A lone histidine sits on a helix at the site this antibody Fv faces. The target is a minichromosome maintenance protein MCM C-terminal domain-containing protein from Thermoprotei.

Target sequence: MARRYETVLRCIANGSNSWGRVLRCLEDEEGSTISSSVLHNIITNLEKLSIIKDYEFLDPIYREASKRLKG

Starting design: VH: EVQLVQSGAEVKKPGESLKISCKGSGYSFTKLLIGWVRQMPGKGLEWMGIIQIGDSATRYSPSFQGQVTISADKSITTAYLQWSSLKASDTAMYYCARDDREANSLLAHWGQGTLVTVSS VL: DIVMTQTPLSSPVTLGQPASISCRSSQSVVDDYGINLLYWLQQRPGQPPRLLIYEASKRFSGVPDRFSGSGAGTDFTLKISRVEAEDVGVYYCMQTLQLPYTFGGGTKVEIK

Predicted structure:
Amino acid sequence: MARRYETVLRCIANGSNSWGRVLRCLEDEEGSTISSSVLHNIITNLEKLSIIKDYEFLDPIYREASKRLKG
Amino acid sequence: EVQLVQSGAEVKKPGESLKISCKGSGYSFTKLLIGWVRQMPGKGLEWMGIIQIGDSATRYSPSFQGQVTISADKSITTAYLQWSSLKASDTAMYYCARDDREANSLLAHWGQGTLVTVSS
Amino acid sequence: DIVMTQTPLSSPVTLGQPASISCRSSQSVVDDYGINLLYWLQQRPGQPPRLLIYEASKRFSGVPDRFSGSGAGTDFTLKISRVEAEDVGVYYCMQTLQLPYTFGGGTKVEIK
């Protein structure tokens, strides 16, 4: 199940460029409080996969594709 | 090697203010998530809240919301825990702890603790 | 709040013998990806806590292999295969699936 990863990627692609902004974006999309541990794991895994670094996409094609992801 | 260094022990009276610190070392200080944990004398551990150093995004345990302030100064890689008016029941050991990104873990590396004693 | 219940409260153990500590959560601590957000900490006398186990069963860096974690969902176990003198202390489980993060009440391991 990758829904939360897709939401985070969409948040970042649409301009959420800090921890707090991504957390707020994800919570707004889900309508509930999200554990900092859950977001920590998502961000850390996306960086380990070299999809993002410091809330920026390494590949602009990935960023454009991520804007179209649905939650 | 990751180290968190906390400020020294405090002896205070009820009603006084206090701000204790947790200074981190190492690369990527602004990426740190710092949690604060209370341990009352002879008791277990209680999570108080967590802050992201880089943007000061903060979450509190409901038990501590409005009772303490968690803040950060990213320019000196330091998180703070602050009381505006101490109570005797605030007497405890206070730990800070940070995340580990390789292990995908919060509260993975712990500071040495700051003992706060509040007595008349 | 997710309540974490540890048993036993105290575990006196003969040096070199195994110890087993139980942690039960009032709700599942499994995230949407099947990961148990369950941790074990060790606190030696007079020292800060130290992370031993993350994701229920993974040993943190520098933790000896005599420590192992198991379980899923709501029932978790920490085992020490051969207790050594330096293992004396209080062991805590912790969950981070939901705010507030919560700890078990602790289990004191001591040499008898």
């Amino acid at each position: 199940m990758a829904r939360r990863y897709e939401t985070v990627l969409r948040c970042i692609a649409n301009g959420s460029n800090s921890w707090g902004r991504v957390l707020r974006c994800l919570e707004d999309e889900e309508g509930s409080t999200i554990s900092s541990s859950v977001l920590h794991n998502i961000i850390t895994n996306l960086e380990k996969l070299s999809i993002i670094k410091d809330y920026e996409f390494l590949d602009p094609i990935y960023r454009e594709a991520s804007k179209r992801l649905k939650g | 090697e990751v180290q968190l260094v906390q400020s020294g022990a405090e002896v205070k009276k009820p009603g006084e203010s206090l701000k204790i610190s947790c200074k981190g070392s190492g690369y990527s200080f602004t990426k740190l998530l710092i949690g604060w944990v209370r341990q009352m004398p002879g008791k277990g551990l209680e999570w108080m809240g967590i802050i992201q150093i880089g943007d000061s995004a903060t979450r509190y345990s409901p038990s501590f919301q409005g009772q303490v302030t968690i803040s950060a100064d990213k320019s000196i890689t330091t998180a703070y825990l602050q009381w505006s008016s101490l109570k005797a029941s605030d007497t405890a050991m206070y730990y800070c702890a940070r995340d580990d990104r390789e292990a995908n873990s919060l509260l993975a590396h712990w500071g040495q603790g700051t003992l706060v004693t509040v007595s008349s | 709040d997710i309540v974490m219940t540890q048993t036993p409260l105290s575990s006196p153990v003969t040096l070199g013998q195994p110890a087993s500590i139980s942690c039960r959560s009032s709700q599942s601590v499994v995230d949407d990806y099947g990961i148990n957000l369950l941790y074990w900490l060790q606190q030696r006398p007079g020292q800060p806590p130290r992370l031993l186990i993350y994701e229920a069963s993974k040993r943190f860096s520098g933790v000896p292999d005599r420590f192992s974690g198991s379980g899923a969902g709501t029932d978790f176990t920490l085992k020490i295969s051969r207790v050594e003198a330096e293992d004396v202390g209080v062991y805590y489980c912790m969950q981070t699936l939901q705010l507030p993060y919560t700890f078990g009440g602790g289990t004191k391991v001591e040499i008898k």

Every structure and effect described here is predicted, and none rests on a measurement. Numbering runs sequentially along each chain. Each candidate is compared with the baseline, the best design so far.

Light-chain Thr96 in CDR-L3 hydrogen-bonds to target Ser37 and, through its backbone, to Ser35. What does T96H do?

Prediction: The candidate is about level by the score, and the baseline stays. Histidine keeps the backbone bond and rests against Ser37 instead of bonding to it, apparently an even trade.

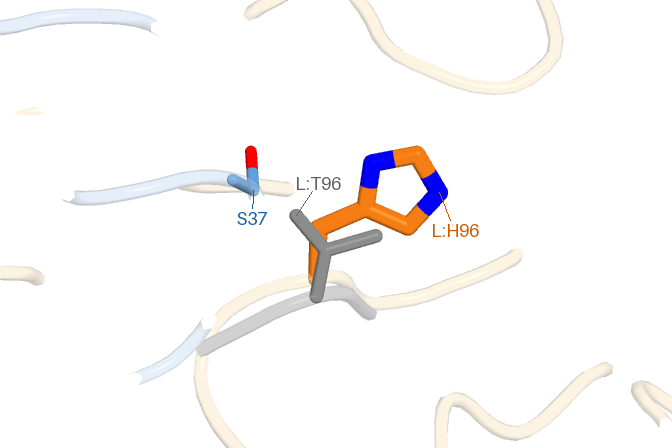
Light-chain T96H beside target Ser37, with the old side chain gray, the new one orange and the target blue. Throughout, dashed lines are the polar contacts of just the one model drawn; the text goes by what most predictions agree on, which may be fewer bonds.

Heavy-chain Glu102 in CDR-H3 bonds through its backbone to target Lys48, while light-chain Tyr101 in CDR-L3 hydrogen-bonds to target Ser35 and the backbone of Ser36 and Ser37. How does heavy-chain E102R/light-chain Y101S fare?

Prediction: Expected affinity hardly changes, and neither edit is kept. Arginine preserves the backbone bond, which needs no particular side chain. Serine makes no lasting contact, though heavy-chain Ala57 now meets target Trp19 and may compensate.

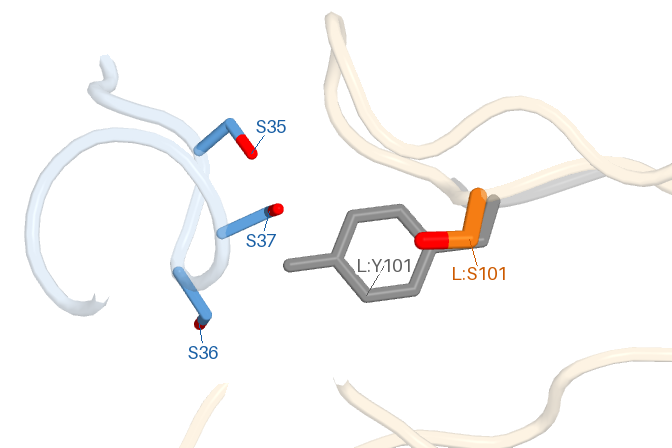
Light-chain Y101S with target Ser35, Ser36 and Ser37.

Heavy-chain Ile50 in CDR-H2 grazes target Ser36. Heavy-chain Arg101 in CDR-H3 lies against target Thr44, forms a salt bridge with Glu47 and bonds through its backbone to Lys48. What follows from I50T/R101S?

Prediction: This is a poorer predicted binder and is set aside. It has no reliable bound model. Serine is probably too short to replace arginine's contacts, but either edit could be responsible.

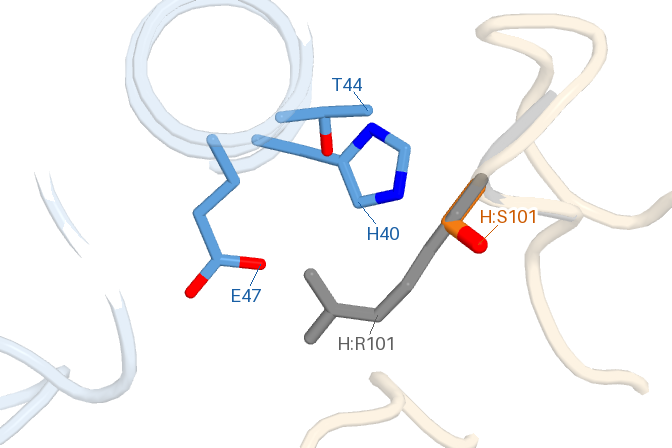
Heavy-chain R101S, overlaid on the baseline pose, with target His40, Thr44 and Glu47.

Heavy-chain Gln52 in CDR-H2 rests on target Trp19. What is the effect of Q52I?

Prediction: The edit is expected to reduce affinity greatly, so glutamine stays. The antibody can no longer be placed with confidence. Although a hydrophobic residue seems a natural partner for tryptophan, branched isoleucine may fit badly where flexible, polar glutamine lies.

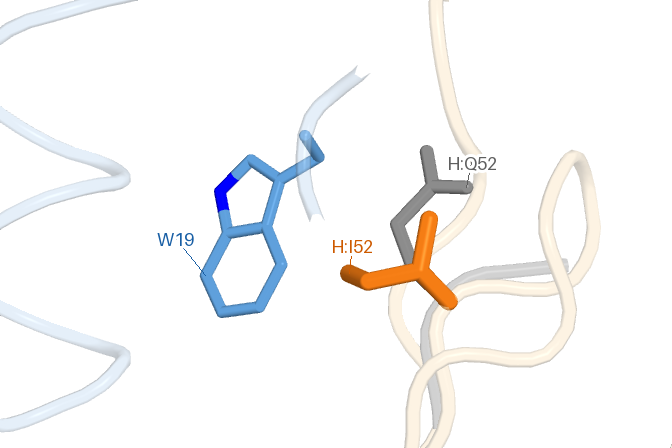
Heavy-chain Q52I beside target Trp19.

Heavy-chain Asp99 in CDR-H3 touches target His40 and hydrogen-bonds to it. Where does D99R rank?

Prediction: It is far inferior by the score and is dropped. No dependable pose emerges, plausibly because a long, positive side chain cannot fit this close to the histidine.

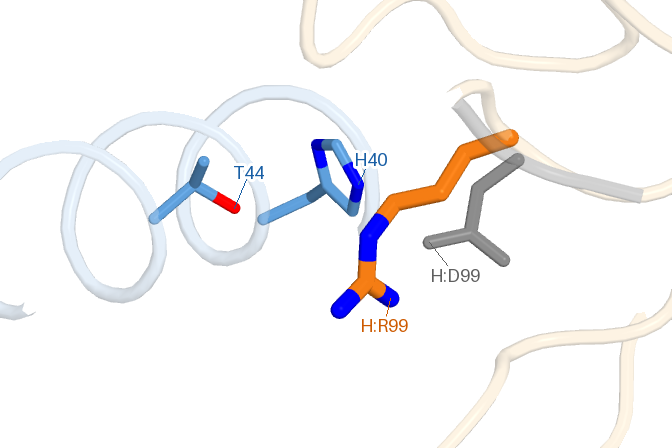
Heavy-chain D99R, overlaid on the baseline pose, with target His40 and Thr44.

What if the same heavy-chain Asp99, bonded to target His40, undergoes D99N?

Prediction: The edit is expected to enhance affinity and enters the baseline. Asparagine keeps both interactions with His40. Heavy-chain Thr30 gains a bond to target Asp54, and the heavy-chain Ala103 backbone gains one to His40. Meanwhile, heavy-chain Lys31, Leu33 and Arg101 lose their respective contacts with target Asp54, His40 and Lys48. A neutral amide of aspartate's size may suit this spot better than a charge.

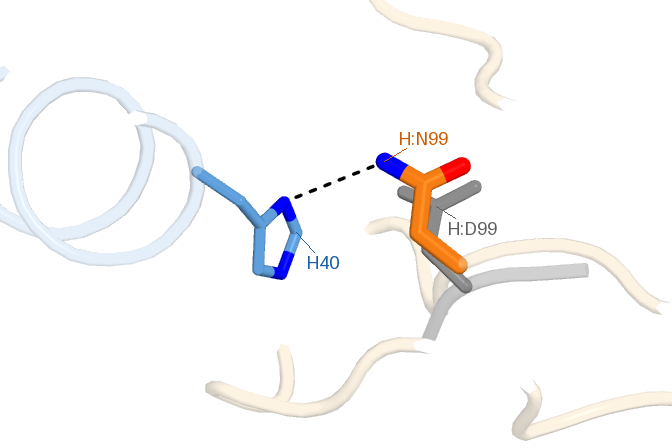
Heavy-chain D99N beside target His40.

Heavy-chain Leu33 in CDR-H1 contacts target Trp19, and heavy-chain Arg101 now only brushes target Thr44. Light-chain Tyr101 still bonds along target Ser35 to Ser37. What comes of heavy-chain L33F/R101Y with light-chain Y101F?

Prediction: A better predicted binder results, and all three edits carry forward. Heavy-chain Phe33 spans target Trp19 and His40. Heavy-chain Tyr101 lies against target Thr44 and Lys48, hydrogen-bonds to Glu47 and restores the backbone bond to Lys48. Light-chain Phe101 gives up its hydrogen bonds and leans on target Ser37. Broader aromatic packing is a likely benefit, though no single edit can be credited.

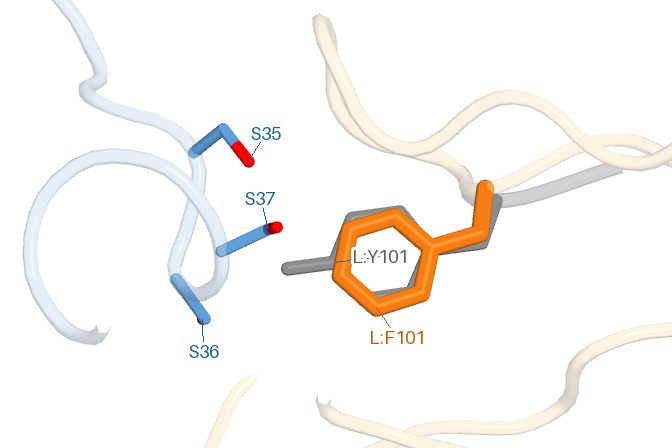
Light-chain Y101F with target Ser35, Ser36 and Ser37.

In CDR-H3, heavy-chain Asn104 touches target Asn41 and Thr44 and bonds to Asn45 and Lys48, while heavy-chain Leu106 covers target Ser36, Ser37 and His40. How does N104K/L106Q compare?

Prediction: Expected affinity falls sharply, and the baseline stands. Without a trustworthy pose the cause is uncertain: lysine may be repelled by Lys48, glutamine may spoil leucine's nonpolar fit, or both.

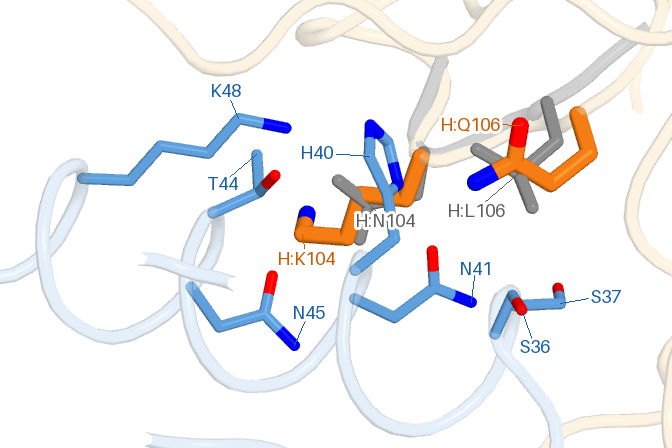
Heavy-chain N104K/L106Q, overlaid on the baseline pose, with target residues including Ser37, His40, Asn45 and Lys48.

Heavy-chain Arg59 in CDR-H2 lies along target Leu23 and forms a salt bridge with Glu27. What does the charge reversal R59D do?

Prediction: The two designs are roughly tied by the score, and arginine remains. Aspartate loses the bridge and only skims target Leu23 and Ser36. The bridge may be worth little, as is common when water competes for the charges.

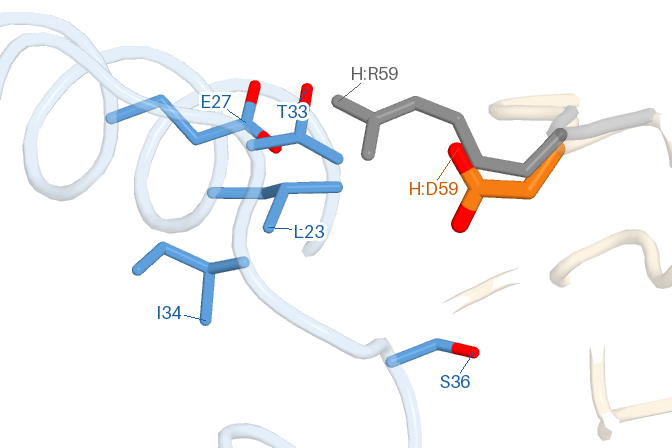
Heavy-chain R59D with target Leu23, Glu27, Thr33, Ile34 and Ser36.

Heavy-chain Asn99 bonds to target His40, and heavy-chain Tyr101 engages target Thr44, Glu47 and Lys48. What happens with N99H/Y101R?

Prediction: The candidate is a much poorer predicted binder and is discarded. Histidine touches His40 without a hydrogen bond, and arginine finds no stable partner. Heavy-chain Glu102 and Asn104 both lose their bonds to Lys48, and the latter swaps target Asn45 for Asn41. The loop seems to shift. Earlier baselines tolerate this arginine, which casts suspicion on the histidine without isolating it.

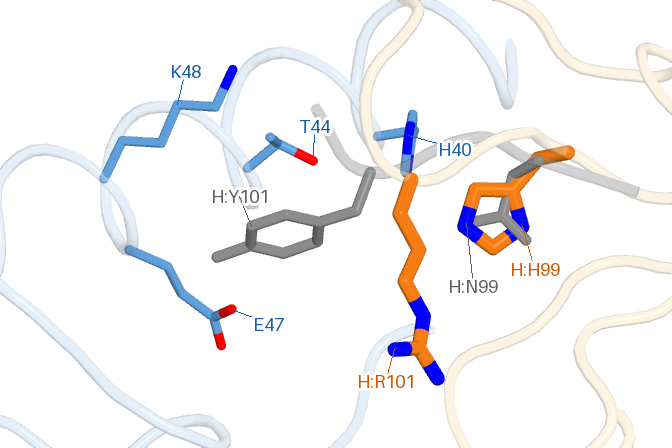
Heavy-chain N99H/Y101R with target His40, Thr44, Glu47 and Lys48.

Heavy-chain Asp55 in CDR-H2 hydrogen-bonds to target Ser18 and the backbone of Trp19 and Gly20, while heavy-chain Tyr101 rests on target Thr44 and Lys48. What is the result of D55N/Y101K?

Prediction: The pair is expected to reduce affinity severely and is not kept. The model settles on no convincing pose. Aspartate suits the exposed backbone NH groups at the start of a helix, so asparagine may cap it less well, but losing the tyrosine ring could matter as much.

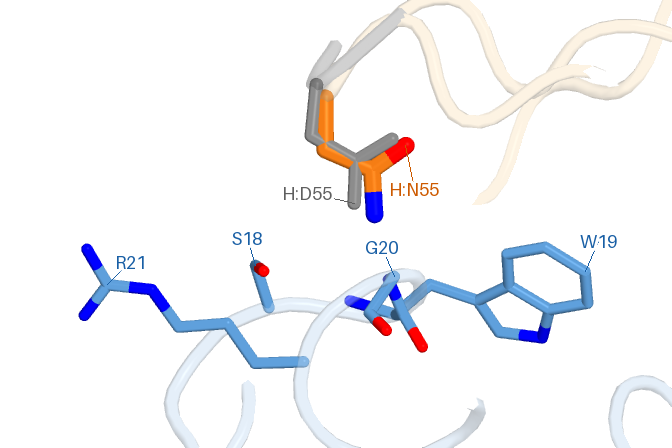
Heavy-chain D55N, overlaid on the baseline pose, with target Ser18, Trp19, Gly20 and Arg21.

Light-chain Leu37 in CDR-L1 scarcely reaches target Ser37, Val38 and Asn41, and light-chain Leu99 in CDR-L3 touches target Ser35. How does L37Y/L99E fare?

Prediction: It is superior by the score and becomes the baseline. Tyrosine settles against all three residues that leucine only approached. Glutamate keeps the Ser35 contact and hydrogen-bonds to both the side chain and backbone of target Ser36. Better filling and polar pairing probably combine to outweigh the losses, which include the salt bridge from light-chain Asp32 to target Arg4 and the bond from heavy-chain Tyr101 to target Glu47.

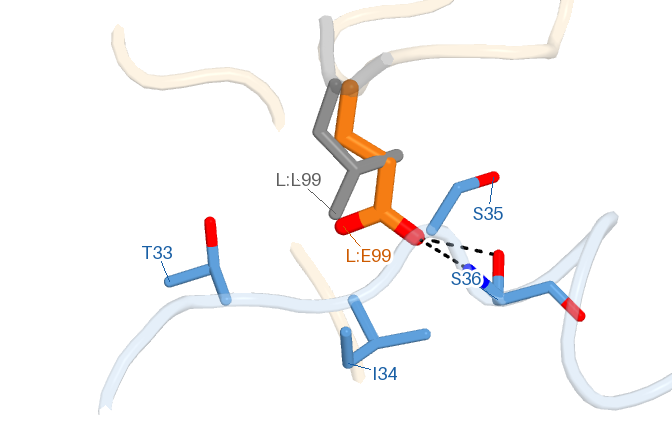
Light-chain L99E with target Thr33, Ile34, Ser35 and Ser36.

In this baseline, heavy-chain Lys31 in CDR-H1 forms a salt bridge with target Glu47. What does K31H bring?

Prediction: Modelled affinity is much the same, so lysine stays. Histidine hydrogen-bonds to target Glu47 and Asp54, which seems to balance the lost bridge.

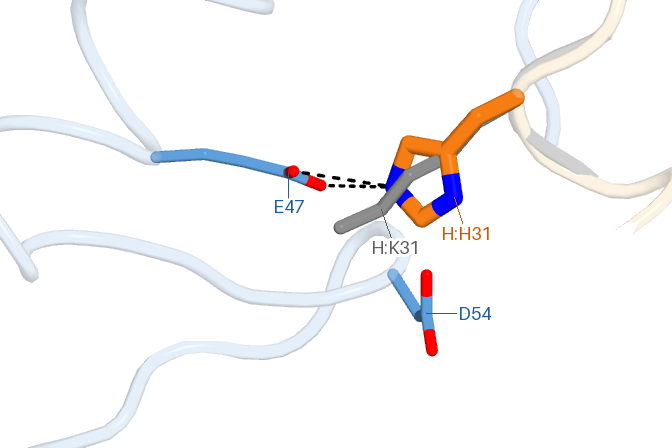
Heavy-chain K31H with target Glu47 and Asp54.

Heavy-chain Asn104 now touches target Thr44 and bonds to Asn45 and Lys48. Where does N104S rank?

Prediction: It is a comparable predicted binder, leaving the baseline unchanged. Serine bonds to all three residues and touches target Asn41, suggesting that another small, neutral, polar side chain can do this job.

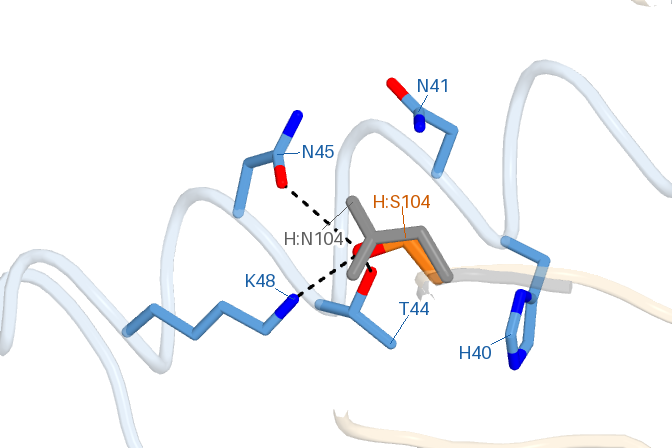
Heavy-chain N104S with target His40, Asn41, Thr44, Asn45 and Lys48.

Heavy-chain Thr30 in CDR-H1 makes only glancing contact with target Asp54, while heavy-chain Asn104 retains its bonds to target Asn45 and Lys48. What follows from T30H/N104D?

Prediction: The candidate is inferior by the score and is set aside. Histidine remains at the fringe of Asp54. Aspartate bonds only to target Thr44 despite the nearby positive Lys48, against which heavy-chain Tyr101 also stops packing. Losing the amide's hydrogen-bond donor is a plausible cause, though the edits are not separated.

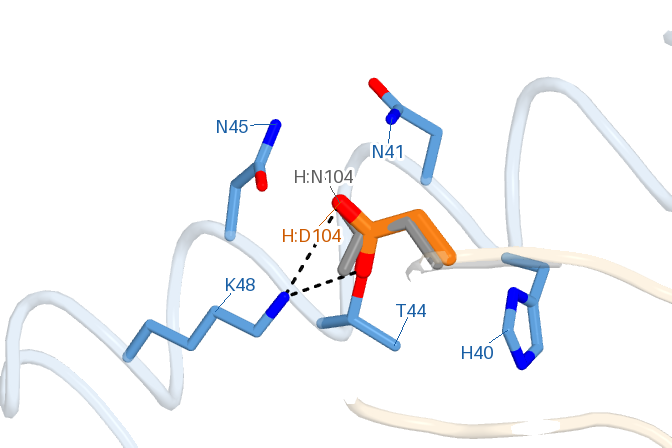
Heavy-chain N104D with target His40, Asn41, Thr44, Asn45 and Lys48.

Heavy-chain Phe33 lies against target Trp19 and His40. What is the effect of F33P?

Prediction: This edit is expected to reduce affinity by a wide margin, and phenylalanine is retained. Proline touches His40 but not Trp19. Heavy-chain Asn104 also loses its bond to target Lys48, and heavy-chain Leu106 loses contact with target Ser36. Both the missing aromatic ring and proline's constrained backbone may contribute.

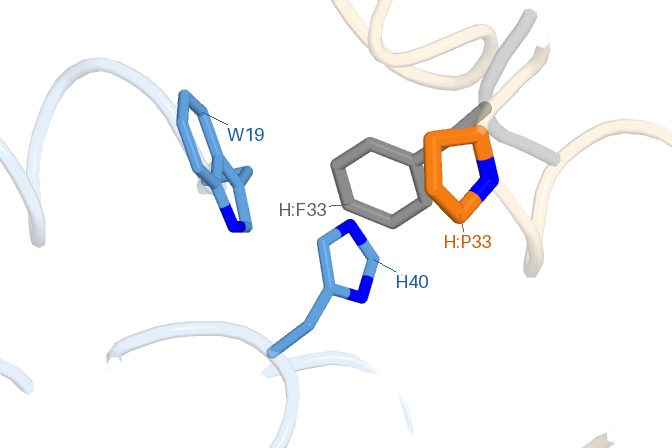
Heavy-chain F33P with target Trp19 and His40.

The best design overall carries heavy-chain L33F/D99N/R101Y and light-chain L37Y/L99E/Y101F. It is a far better predicted binder than the starting design, and its interface is modelled with confidence.

Final design: VH: EVQLVQSGAEVKKPGESLKISCKGSGYSFTKLFIGWVRQMPGKGLEWMGIIQIGDSATRYSPSFQGQVTISADKSITTAYLQWSSLKASDTAMYYCARNDYEANSLLAHWGQGTLVTVSS VL: DIVMTQTPLSSPVTLGQPASISCRSSQSVVDDYGINYLYWLQQRPGQPPRLLIYEASKRFSGVPDRFSGSGAGTDFTLKISRVEAEDVGVYYCMQTLQEPFTFGGGTKVEIK

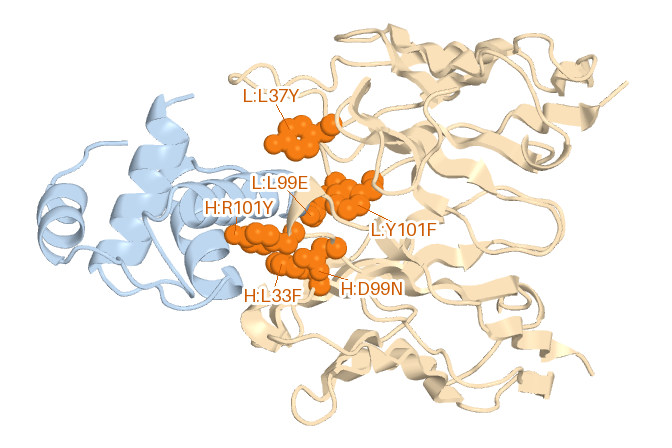
The whole final complex, with the target pale blue, the binder pale orange and the side chains that differ from the start as orange spheres.

The predictions favor a binder that fits closely around target Trp19 and His40. On the heavy chain, that means an aromatic ring at 33 to span both, glutamine at 52 against the tryptophan and a compact neutral amide at 99 to bond to the histidine. Heavy-chain 104 is best kept small, polar and uncharged, as asparagine or serine, facing target Asn45 and Lys48.

With support only from combined edits, they also favor heavy-chain Asp55 at the helix start beside target Ser18, heavy-chain Tyr101 over target Thr44 and Lys48, and heavy-chain Leu106 against target His40. The same caveat applies to light-chain Tyr37 beside target Val38 and light-chain Glu99 bonding to target Ser36.

Heavy-chain 31 and 59 and light-chain 96 tolerate the replacements tried, so fit and hydrogen bonding appear to count for more than those salt bridges that were tested alone. The heavy-chain choices to avoid are proline at 33, isoleucine at 52, a bulky or positive residue at 99 and, less certainly, a charge of either sign at 104.